# An antibody Fv against a bacterial minor capsid protein

The starting design was an antibody Fv, with a heavy chain (HC) and a light chain (LC), placed against a minor capsid protein from bacteria.

Target: MAKPMRRSLLIHTVEYLEYKGEDDSWGGSDNYAEPVKLERVRIEPKKTFVSNGNGDSVVMQTLLFHDAVHSTPITFKEKSKVIFNGKEMTVSKVSDFYDRSRLHHVEVALV

Starting design: VH: QVQLQQSGAELVKPGASVKLSCKASGYTFTVSLMNWVRQRPEQGLEWIGWIDPENGDTQYNEKFKGKATLTTDTSSSTAYMQLSRLTSEDSAVYFCARYEGTPAFAYWGQGTLVTVSA VL: DIVMTQSPATLSVTPGDRVSLSCRASQSIRYLLHWYQQKSHESPRLLIKYRKTLESGIPSRFSGSGSGSDFTLSINSVEPEDVGVYYCQNSIGQRSTFGAGTKLELK

Predicted starting complex, target first:
């Protein structure tokens, strides 16, 4: 069975604002839940090769790594906001990684 | 526990330079920006700029470009601010401050008083 | 640059009063507005982040509201220990701009 991500790698703290939908009845500025602090996550830049029918391209993405054992418990949702060092980013993709039937970690692509 | 310990008070002459320090402990120094804030006597808070200890990137308030220079020494977990060509208008308390996730200053140093006097 | 305007400059109160402090941005800063308290001879203390989220350890008599460009800090029953200067700060674009502050003092 795969071990949790090493706690020594999970050194970052971010703010997470969950996307609540496209309800414009209040003027659109409150499409997000109140911020929650996520501790013991890992923020990394990552080059991603994307094939789009014309060959490979390189896309720079920020990735957030969330360990199911050590990181602040949360369920990520696309279009949510993540703030790190004052930089506001949007969740573009959430990838769950399992060890057998148990969630091991989540990788969150940020733009 | 997070602590930001600043260097002691400075008494300097006009035209001189001074280098203030802010030693960080209780967290991994390179994970967050270090910000500096000025407060002149009986006045409000003015943001000077930040430095990213991970890569040395900086951003300055335009008002302080050419006045303040931000550096770090990651081996000692210390941020520095050099103030150049001091005048009496530079007499103030200078704080270091950092984020914790939020782009707001959750942690502050105790402040360093700089007095510029002939 | 975004200008932060706080009003009133000084507010004289009696313990137990309900008070409100205003902060207005020259353009929309959405939810990126934070409040600080500074007591005499101390470093500033973060009270409220993201216009309305109380920082850990801050008494529940403090609250924040607003969005866009108009924000309010409220104290529902002022205590003598609340004397000090209150600053708002925007954080848009990884920059910071503080208002000039509102001084809260006892009558």
């Amino acid at each position: 069975m795969a071990k949790p991500m090493r706690r020594s790698l999970l050194i970052h703290t971010v703010e997470y604002l969950e996307y609540k939908g496209e309800d414009d009845s209040w003027g659109g500025s409150d499409n997000y839940a109140e911020p929650v602090k996520l501790e013991r996550v890992r923020i990394e830049p990552k080059k991603t090769f994307v094939s789009n029918g014309n060959g490979d391209s390189v896309v720079m993405q920020t990735l957030l790594f969330h360990d199911a054992v050590h990181s602040t418990p949360i369920t990520f949702k696309e279009k949510s906001k993540v703030i790190f060092n004052g930089k506001e980013m949007t969740v573009s993709k959430v990838s769950d990684f399992y060890d057998r039937s148990r969630l091991h970690h989540v990788e969150v692509a940020l733009v | 526990q997070v602590q930001l310990q600043q260097s002691g008070a400075e008494l300097v002459k006009p035209g001189a330079s001074v280098k203030l320090s802010c030693k960080a402990s209780g967290y991994t120094f390179t994970v967050s920006l270090m910000n500096w804030v000025r407060q002149r006597p009986e006045q409000g808070l003015e943001w000077i700029g930040w430095i990213d200890p991970e890569n040395g990137d900086t951003q300055y308030n335009e008002k302080f470009k050419g006045k303040a220079t931000l550096t770090t020494d990651t081996s000692s977990s210390t941020a520095y601010m050099q103030l150049s060509r001091l005048t009496s208008e530079d007499s103030a308390v200078y704080f270091c401050a950092r984020y914790e996730g939020t782009p707001a200053f959750a942690y502050w140093g105790q402040g360093t008083l700089v007095t510029v006097s002939a | 640059d975004i200008v932060m305007t706080q009003s009133p400059a000084t507010l004289s109160v009696t313990p137990g009063d309900r008070v409100s402090l205003s902060c207005r941005a020259s353009q929309s800063i959405r939810y990126l507005l934070h409040w600080y308290q500074q007591k005499s001879h101390e470093s500033p203390r973060l009270l409220i982040k993201y216009r309305k989220t109380l920082e850990s350890g801050i008494p529940s008599r403090f609250s924040g509201s607003g969005s866009g460009s108009d924000f309010t800090l409220s104290i529902n029953s002022v205590e003598p220990e609340d004397v000090g200067v209150y600053y708002c700060q925007n954080s848009i674009g990884q920059r910071s701009t503080f208002g000039a502050g509102t001084k809260l003092e006892l009558k």

Numbering runs sequentially along each chain, and residues without an HC or LC prefix belong to the target. Every structure here was predicted, and each effect on binding reflects a model's assessment of the interface rather than a measurement.

The Fv sat across several target strands and the N85–G86 loop. Its CDR-H1 touched I11, H12 and N85, while CDR-H3 reached E15, K37 and that loop. The light chain faced the acidic residues E15, D30, E34 and E88. Each trial changed the best design so far, called the parent.

## Trial 1: LC R30D

LC R30, in CDR-L1, formed a salt bridge with E88. Aspartate brought a large predicted loss, with no reliable pose. It probably turned an attraction into repulsion between two carboxylates.

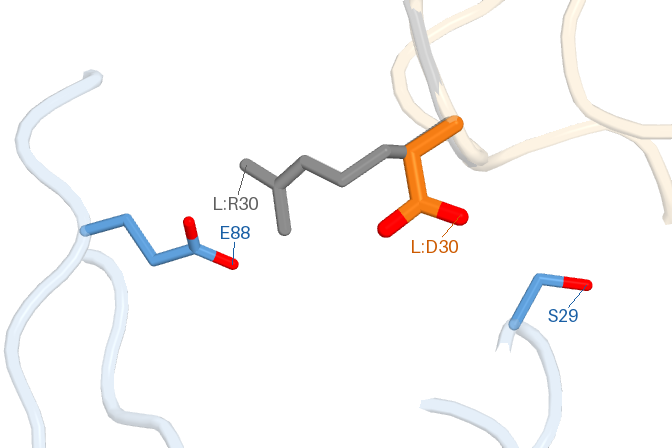
LC R30D near target S29 and E88, with the old side chain gray, the new one orange and target residues blue. These views use one predicted model apiece and draw its polar contacts as dashes; the text counts only contacts that most of the models share.

## Trial 2: LC L32F

LC L32, also in CDR-L1, only grazed I83. The variant came out ahead in the prediction and became the parent. The larger ring packed against I83 and E88, which apparently outweighed losing the backbone hydrogen bonds from HC V31 and HC L33 to N85.

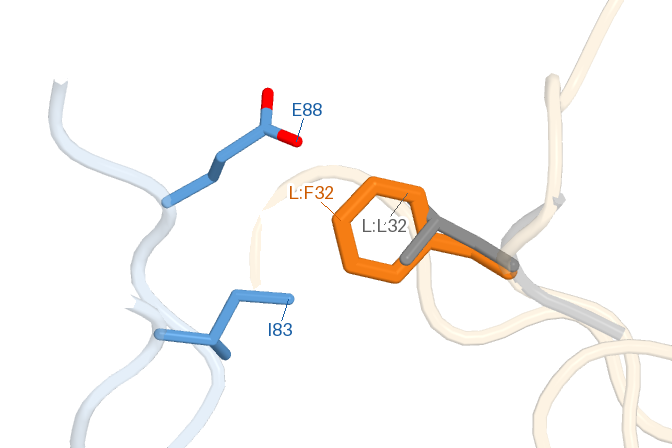
LC L32F beside target I83 and E88.

## Trial 3: HC L33Y + HC T102Q + LC R51M + LC Q94M

HC L33 rested on N85, HC T102 hydrogen-bonded to E15, LC R51 paired with D30 and E34, and LC Q94 bonded to the N85 backbone. The predicted loss was large, and no dependable pose emerged. The methionines could not replace those polar bonds, though no single change could be blamed.

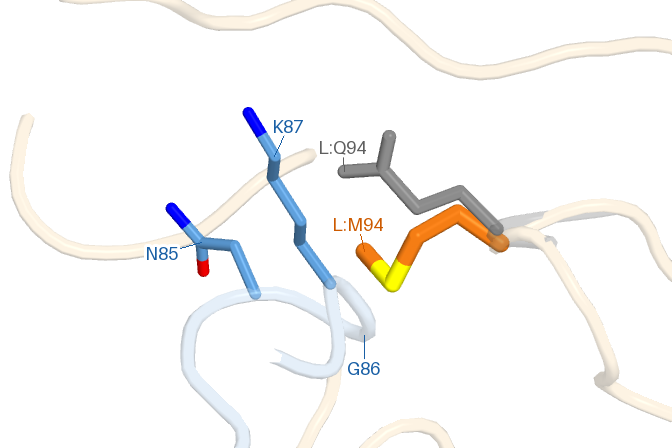
LC Q94M near target N85, G86 and K87.

## Trial 4: HC L33N + HC T102G

HC L33 in CDR-H1 touched N85, and HC T102 in CDR-H3 bonded to E15. This pair gave a predicted gain and was carried forward.

HC N33 hydrogen-bonded to N85 through both side chain and backbone, and HC G102 bonded to E15 through its backbone. HC G101 gained a backbone bond with N85, and LC K49 and LC Y50 made polar contacts with E15, while LC K52 and LC T53 lost theirs with E34. A better-matched amide and a closer-fitting loop may both have helped.

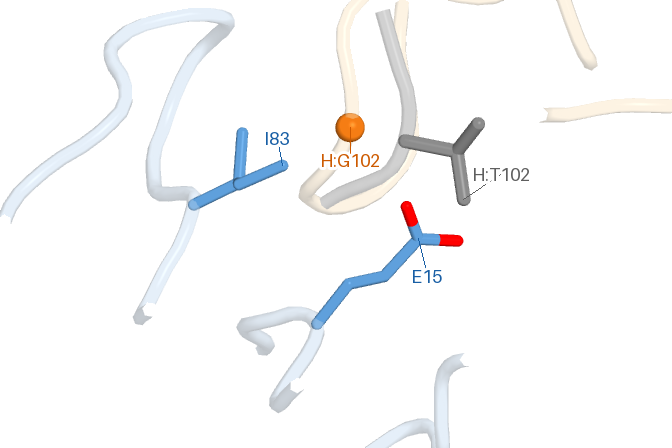
HC T102G beside target E15 and I83.

## Trial 5: HC E100A + LC Q94D

HC E100 formed a salt bridge with K37, although it lay near the like-charged E39. LC Q94, in CDR-L3, rested on G86 and K87. The variant fell far behind in the prediction and lacked a trustworthy pose. Losing the salt bridge or shortening the glutamine could have been responsible.

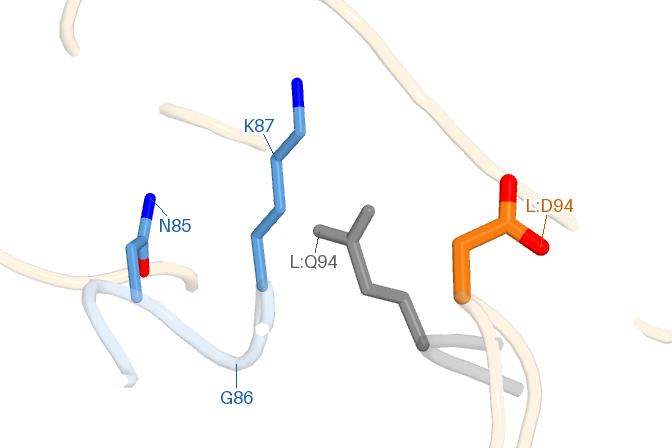
LC Q94D near target N85, G86 and K87.

## Trial 6: HC G101M + HC P103Q

In CDR-H3, HC G101 made backbone bonds with N85 and G86, and HC P103 lay against G86. A large predicted loss followed, leaving the placement uncertain. A loop lying this close to the target may have had no room for longer side chains.

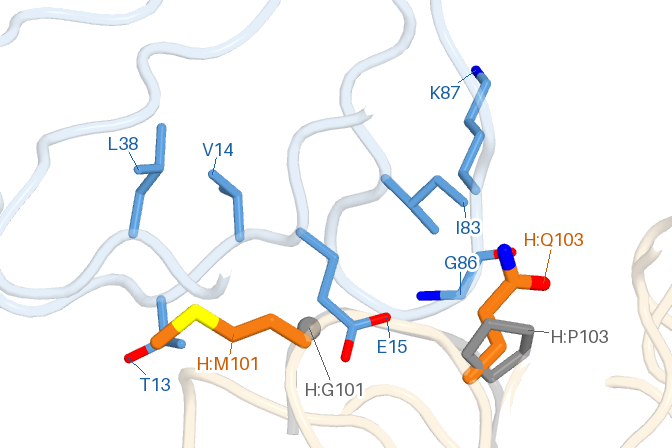
HC G101M + HC P103Q near target E15, I83 and G86.

## Trial 7: HC Y99R + LC R30S

HC Y99 covered N85 and G86, while LC R30 paired with E88 near the positive K81. The prediction put this variant far behind, without a settled pose. It gave up both an aromatic surface and a salt bridge, and either might have mattered.

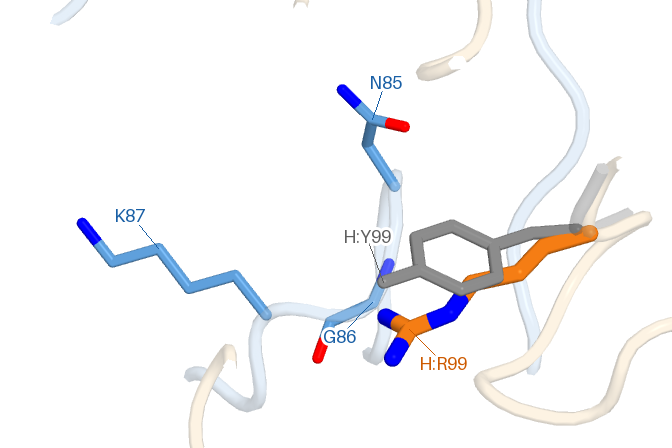
HC Y99R near target N85, G86 and K87.

## Trial 8: HC V31G + HC P103S + LC F32L + LC S96T

HC V31 packed against I11 and H12, HC P103 against G86, and LC F32 against I83 and E88. LC S96 had no consistent contact. The set produced a predicted gain and became the parent, restoring leucine at LC 32.

HC G31 only brushed the target, but HC T28 now met I11 and HC E54 formed a salt bridge with R42. HC S103 still touched G86, LC L32 touched E88, and LC T96 made no steady contact. HC G101 lost its backbone bonds with N85 and G86, while HC G102 exchanged its E15 bond for one with G86. The heavy chain seemed to have resettled, for which no one change could take credit.

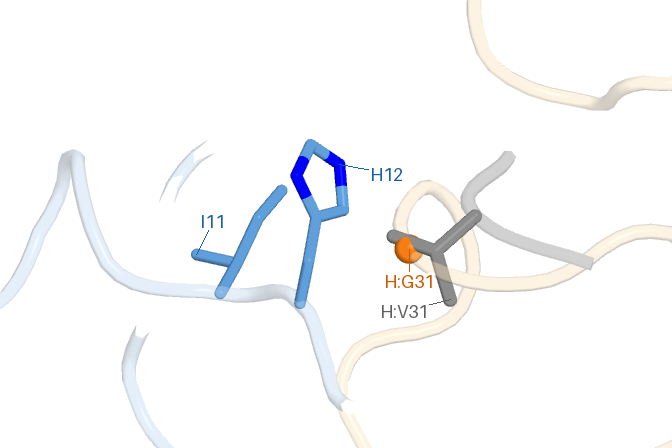
HC V31G beside target I11 and H12.

## Trial 9: LC K49R + LC Y50F

The framework residue LC K49 paired with E15. LC Y50 hydrogen-bonded to E15 and packed against it, P35 and I83. The prediction was essentially unchanged, so the parent stayed.

Arginine kept the salt bridge but approached the like-charged K37, and phenylalanine kept the packing without the hydrogen bond. A few other contacts disappeared, including the HC E54 bridge to R42. Charge and ring shape appeared to matter more than the exact residues.

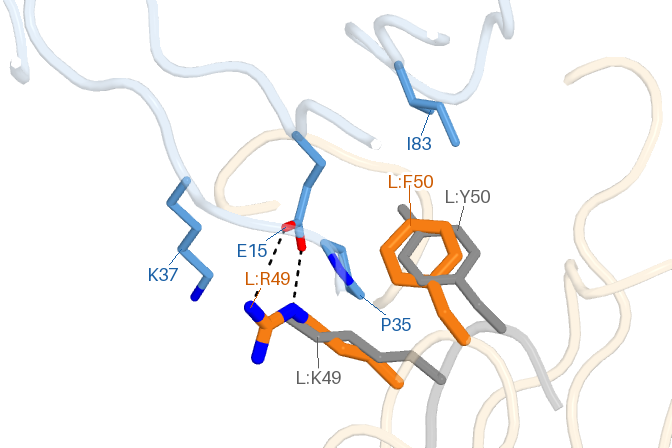
LC K49R + LC Y50F beside target E15, P35, K37 and I83.

## Trial 10: HC S103R + LC R51G + LC S91Y + LC Q94Y

HC S103, LC S91 and LC Q94 all touched G86, LC S91 only lightly, and LC R51 paired with D30. The result was a large predicted loss with no credible pose. Three bulkier residues may have crowded the target loop, while glycine removed a salt bridge.

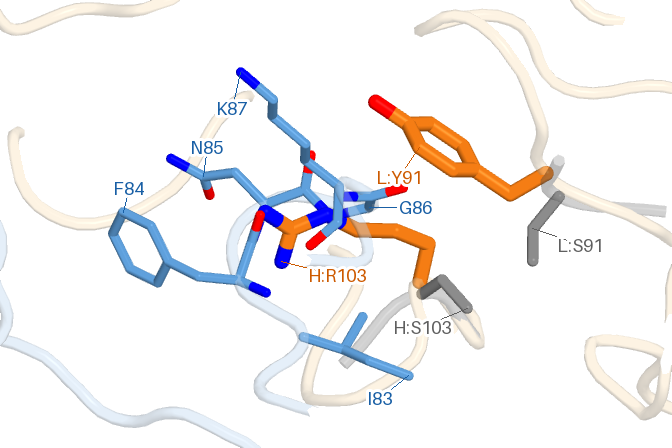
HC S103R + LC S91Y near target I83 through K87.

## Trial 11: HC G31Q + LC R30K + LC T53Q + LC S91G

HC G31 brushed I11, H12 and F84, and LC S91 brushed G86. LC R30 paired with E88, and LC T53 bonded to E34 and touched P35. This combination came out far behind in the prediction and could not be placed reliably. Lysine preserved the charge at LC 30, but the accompanying changes obscured whether it could substitute.

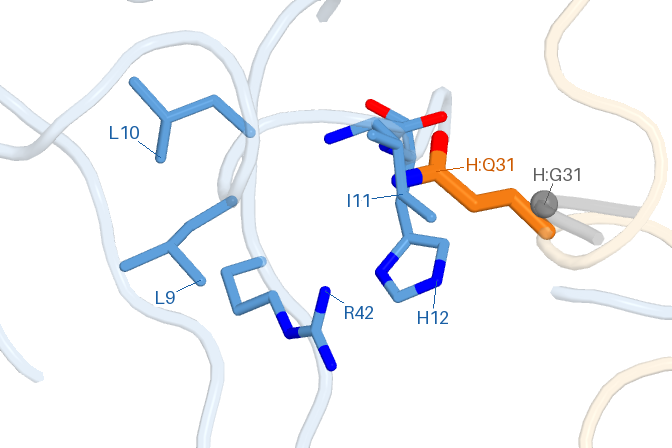
HC G31Q near target I11, H12 and R42.

## Trial 12: HC G31Y + HC G102K

HC G31 skimmed I11, H12 and F84, while HC G102 made backbone bonds with I83 and G86. Replacing both caused a large predicted loss and left the pose unresolved. The added bulk plausibly kept one or both loops from approaching.

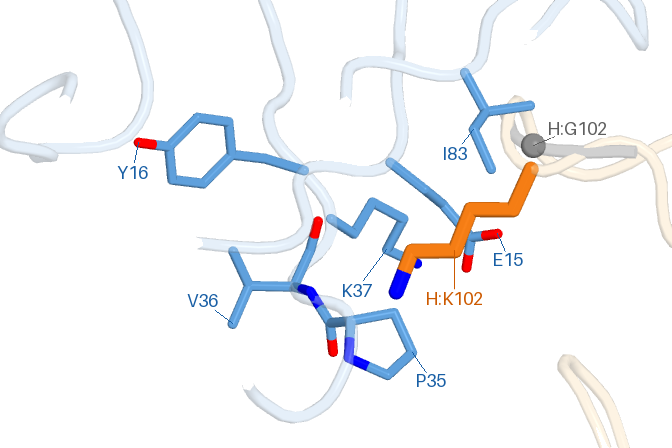
HC G102K near target E15, K37 and I83.

## Trial 13: HC S103V + LC R30H

HC S103 lay on G86, and LC R30 bridged to E88. The variant trailed far behind in the prediction, with no convincing pose. Histidine, shorter and mostly neutral, was probably a poor partner for E88, though the branched valine may also have contributed.

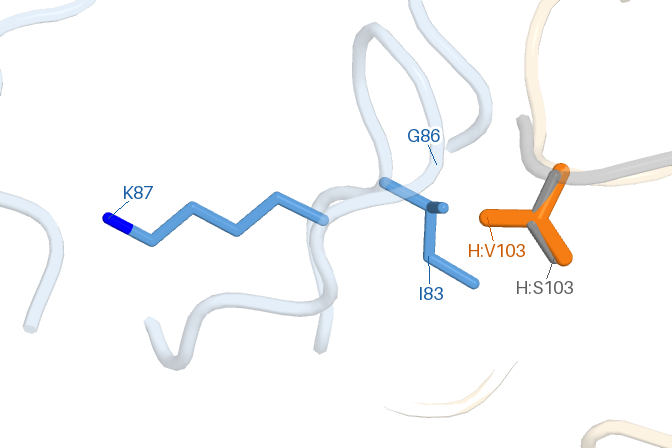
HC S103V near target I83, G86 and K87.

## Trial 14: LC Y31T + LC S91Y

LC Y31 packed against L17, Y32 and E88 and hydrogen-bonded to E88, whereas LC S91 grazed G86. Together the changes gave a predicted loss. LC T31 made no steady contact, and although LC Y91 packed against G86, LC Q94 lost its bond to N85. The new ring apparently did not compensate for the one removed.

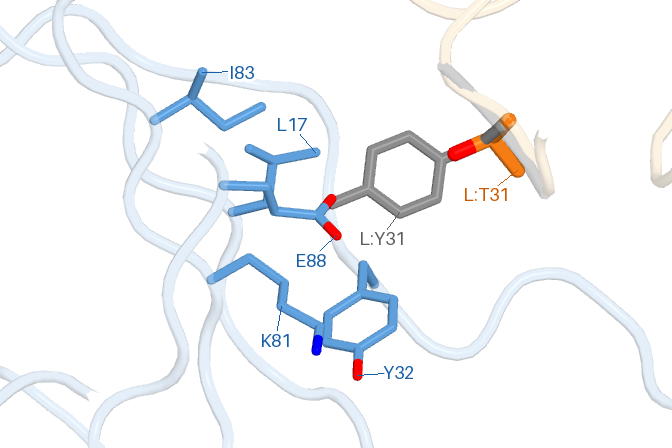
LC Y31T near target L17, Y32 and E88.

## Trial 15: HC G101N + LC T53V

HC G101 lightly touched T13, V14, E15 and I83. LC T53 bonded to E34 and rested on P35. The predicted loss was large. Yet HC N101 packed against T13, V14, E15 and K37 and hydrogen-bonded to E15. Valine kept P35 but lost the E34 bond, and LC Y31 and LC R51 lost some packing. These contacts did not readily explain so large a drop.

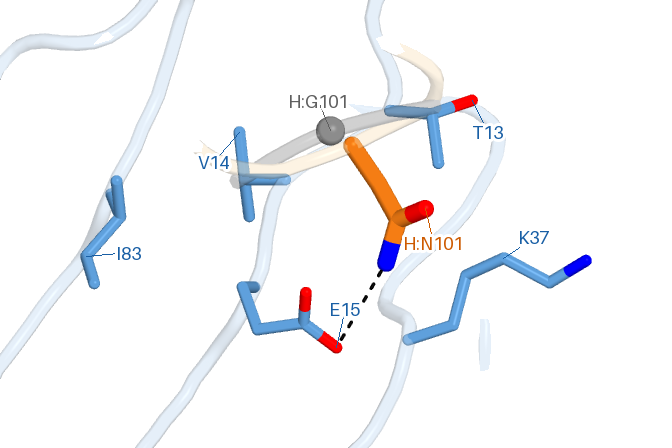
HC G101N beside target T13, V14, E15, K37 and I83.

## Trial 16: HC G102K + HC S103T + LC L32V + LC K52R

HC G102 bonded to the I83 and G86 backbone, HC S103 touched G86, LC L32 touched E88, and LC K52 paired with D30. The prediction left this variant far behind, with its position in doubt. Lysine at HC 102 was a suspect, as in trial 12, but neither trial isolated it.

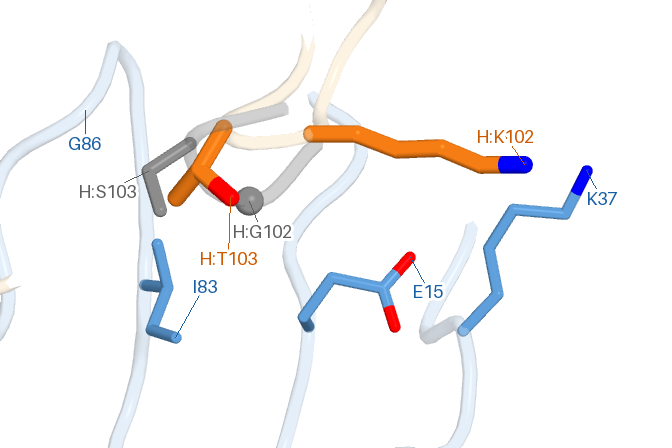
HC G102K + HC S103T near target E15, K37, I83 and G86.

## Trial 17: HC G102N

HC G102 held the backbone of both I83 and G86. Asparagine alone brought a large predicted loss. It packed against and hydrogen-bonded to E15 and kept the G86 bond, but the I83 bond disappeared, as did LC R51 packing against D30. Close backbone pairing probably mattered more here than an extra side-chain contact.

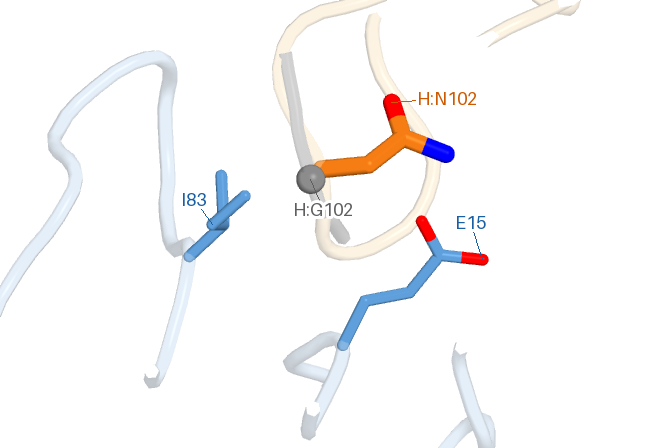
HC G102N beside target E15 and I83.

## The resulting design

The best design came from trial 8 and carried HC V31G + HC L33N + HC T102G + HC P103S + LC S96T. It came out far ahead of the start in the prediction, with a confidently modelled interface.

Final design: VH: QVQLQQSGAELVKPGASVKLSCKASGYTFTGSNMNWVRQRPEQGLEWIGWIDPENGDTQYNEKFKGKATLTTDTSSSTAYMQLSRLTSEDSAVYFCARYEGGSAFAYWGQGTLVTVSA VL: DIVMTQSPATLSVTPGDRVSLSCRASQSIRYLLHWYQQKSHESPRLLIKYRKTLESGIPSRFSGSGSGSDFTLSINSVEPEDVGVYYCQNSIGQRTTFGAGTKLELK

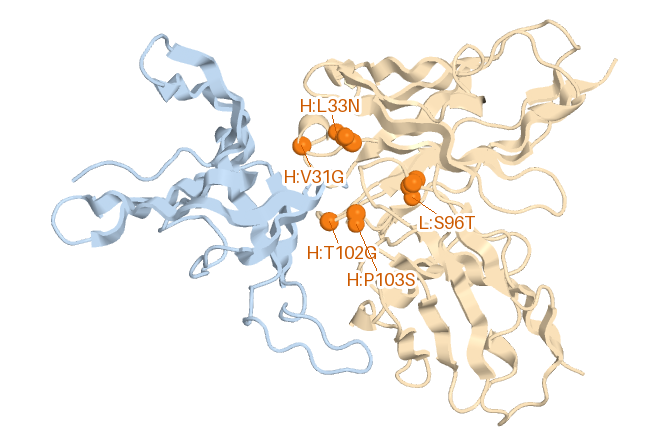
The whole final complex, with the target pale blue, the binder pale orange and side chains differing from the start as orange spheres.

## What this target wants from a binder

The predictions favored a compact CDR-H3 against the target's I83–G86 segment. Glycine at HC 102 had the most direct support, while glycine at HC 101 and serine at HC 103 were supported only in combinations. Around the target loop, the best design used an amide at HC 33, an aromatic ring at HC 99 and glutamine at LC 94. HC T28 covered I11, beside a glycine at HC 31.

The favored designs also matched the target's charges. LC R30 faced E88, a positive residue at LC 49 faced E15, LC R51 and LC K52 faced D30, and HC E100 faced K37. Tyrosine at LC 31 covered L17, Y32 and E88, either tyrosine or phenylalanine at LC 50 covered P35 and I83, and the LC T53 hydroxyl reached E34.

The predictions argued most clearly against an acid at LC 30 and added bulk at HC 102. They also disfavored combinations that enlarged the neighboring CDR-H3 residues, removed the LC Y31 ring or gave up several polar bonds at once.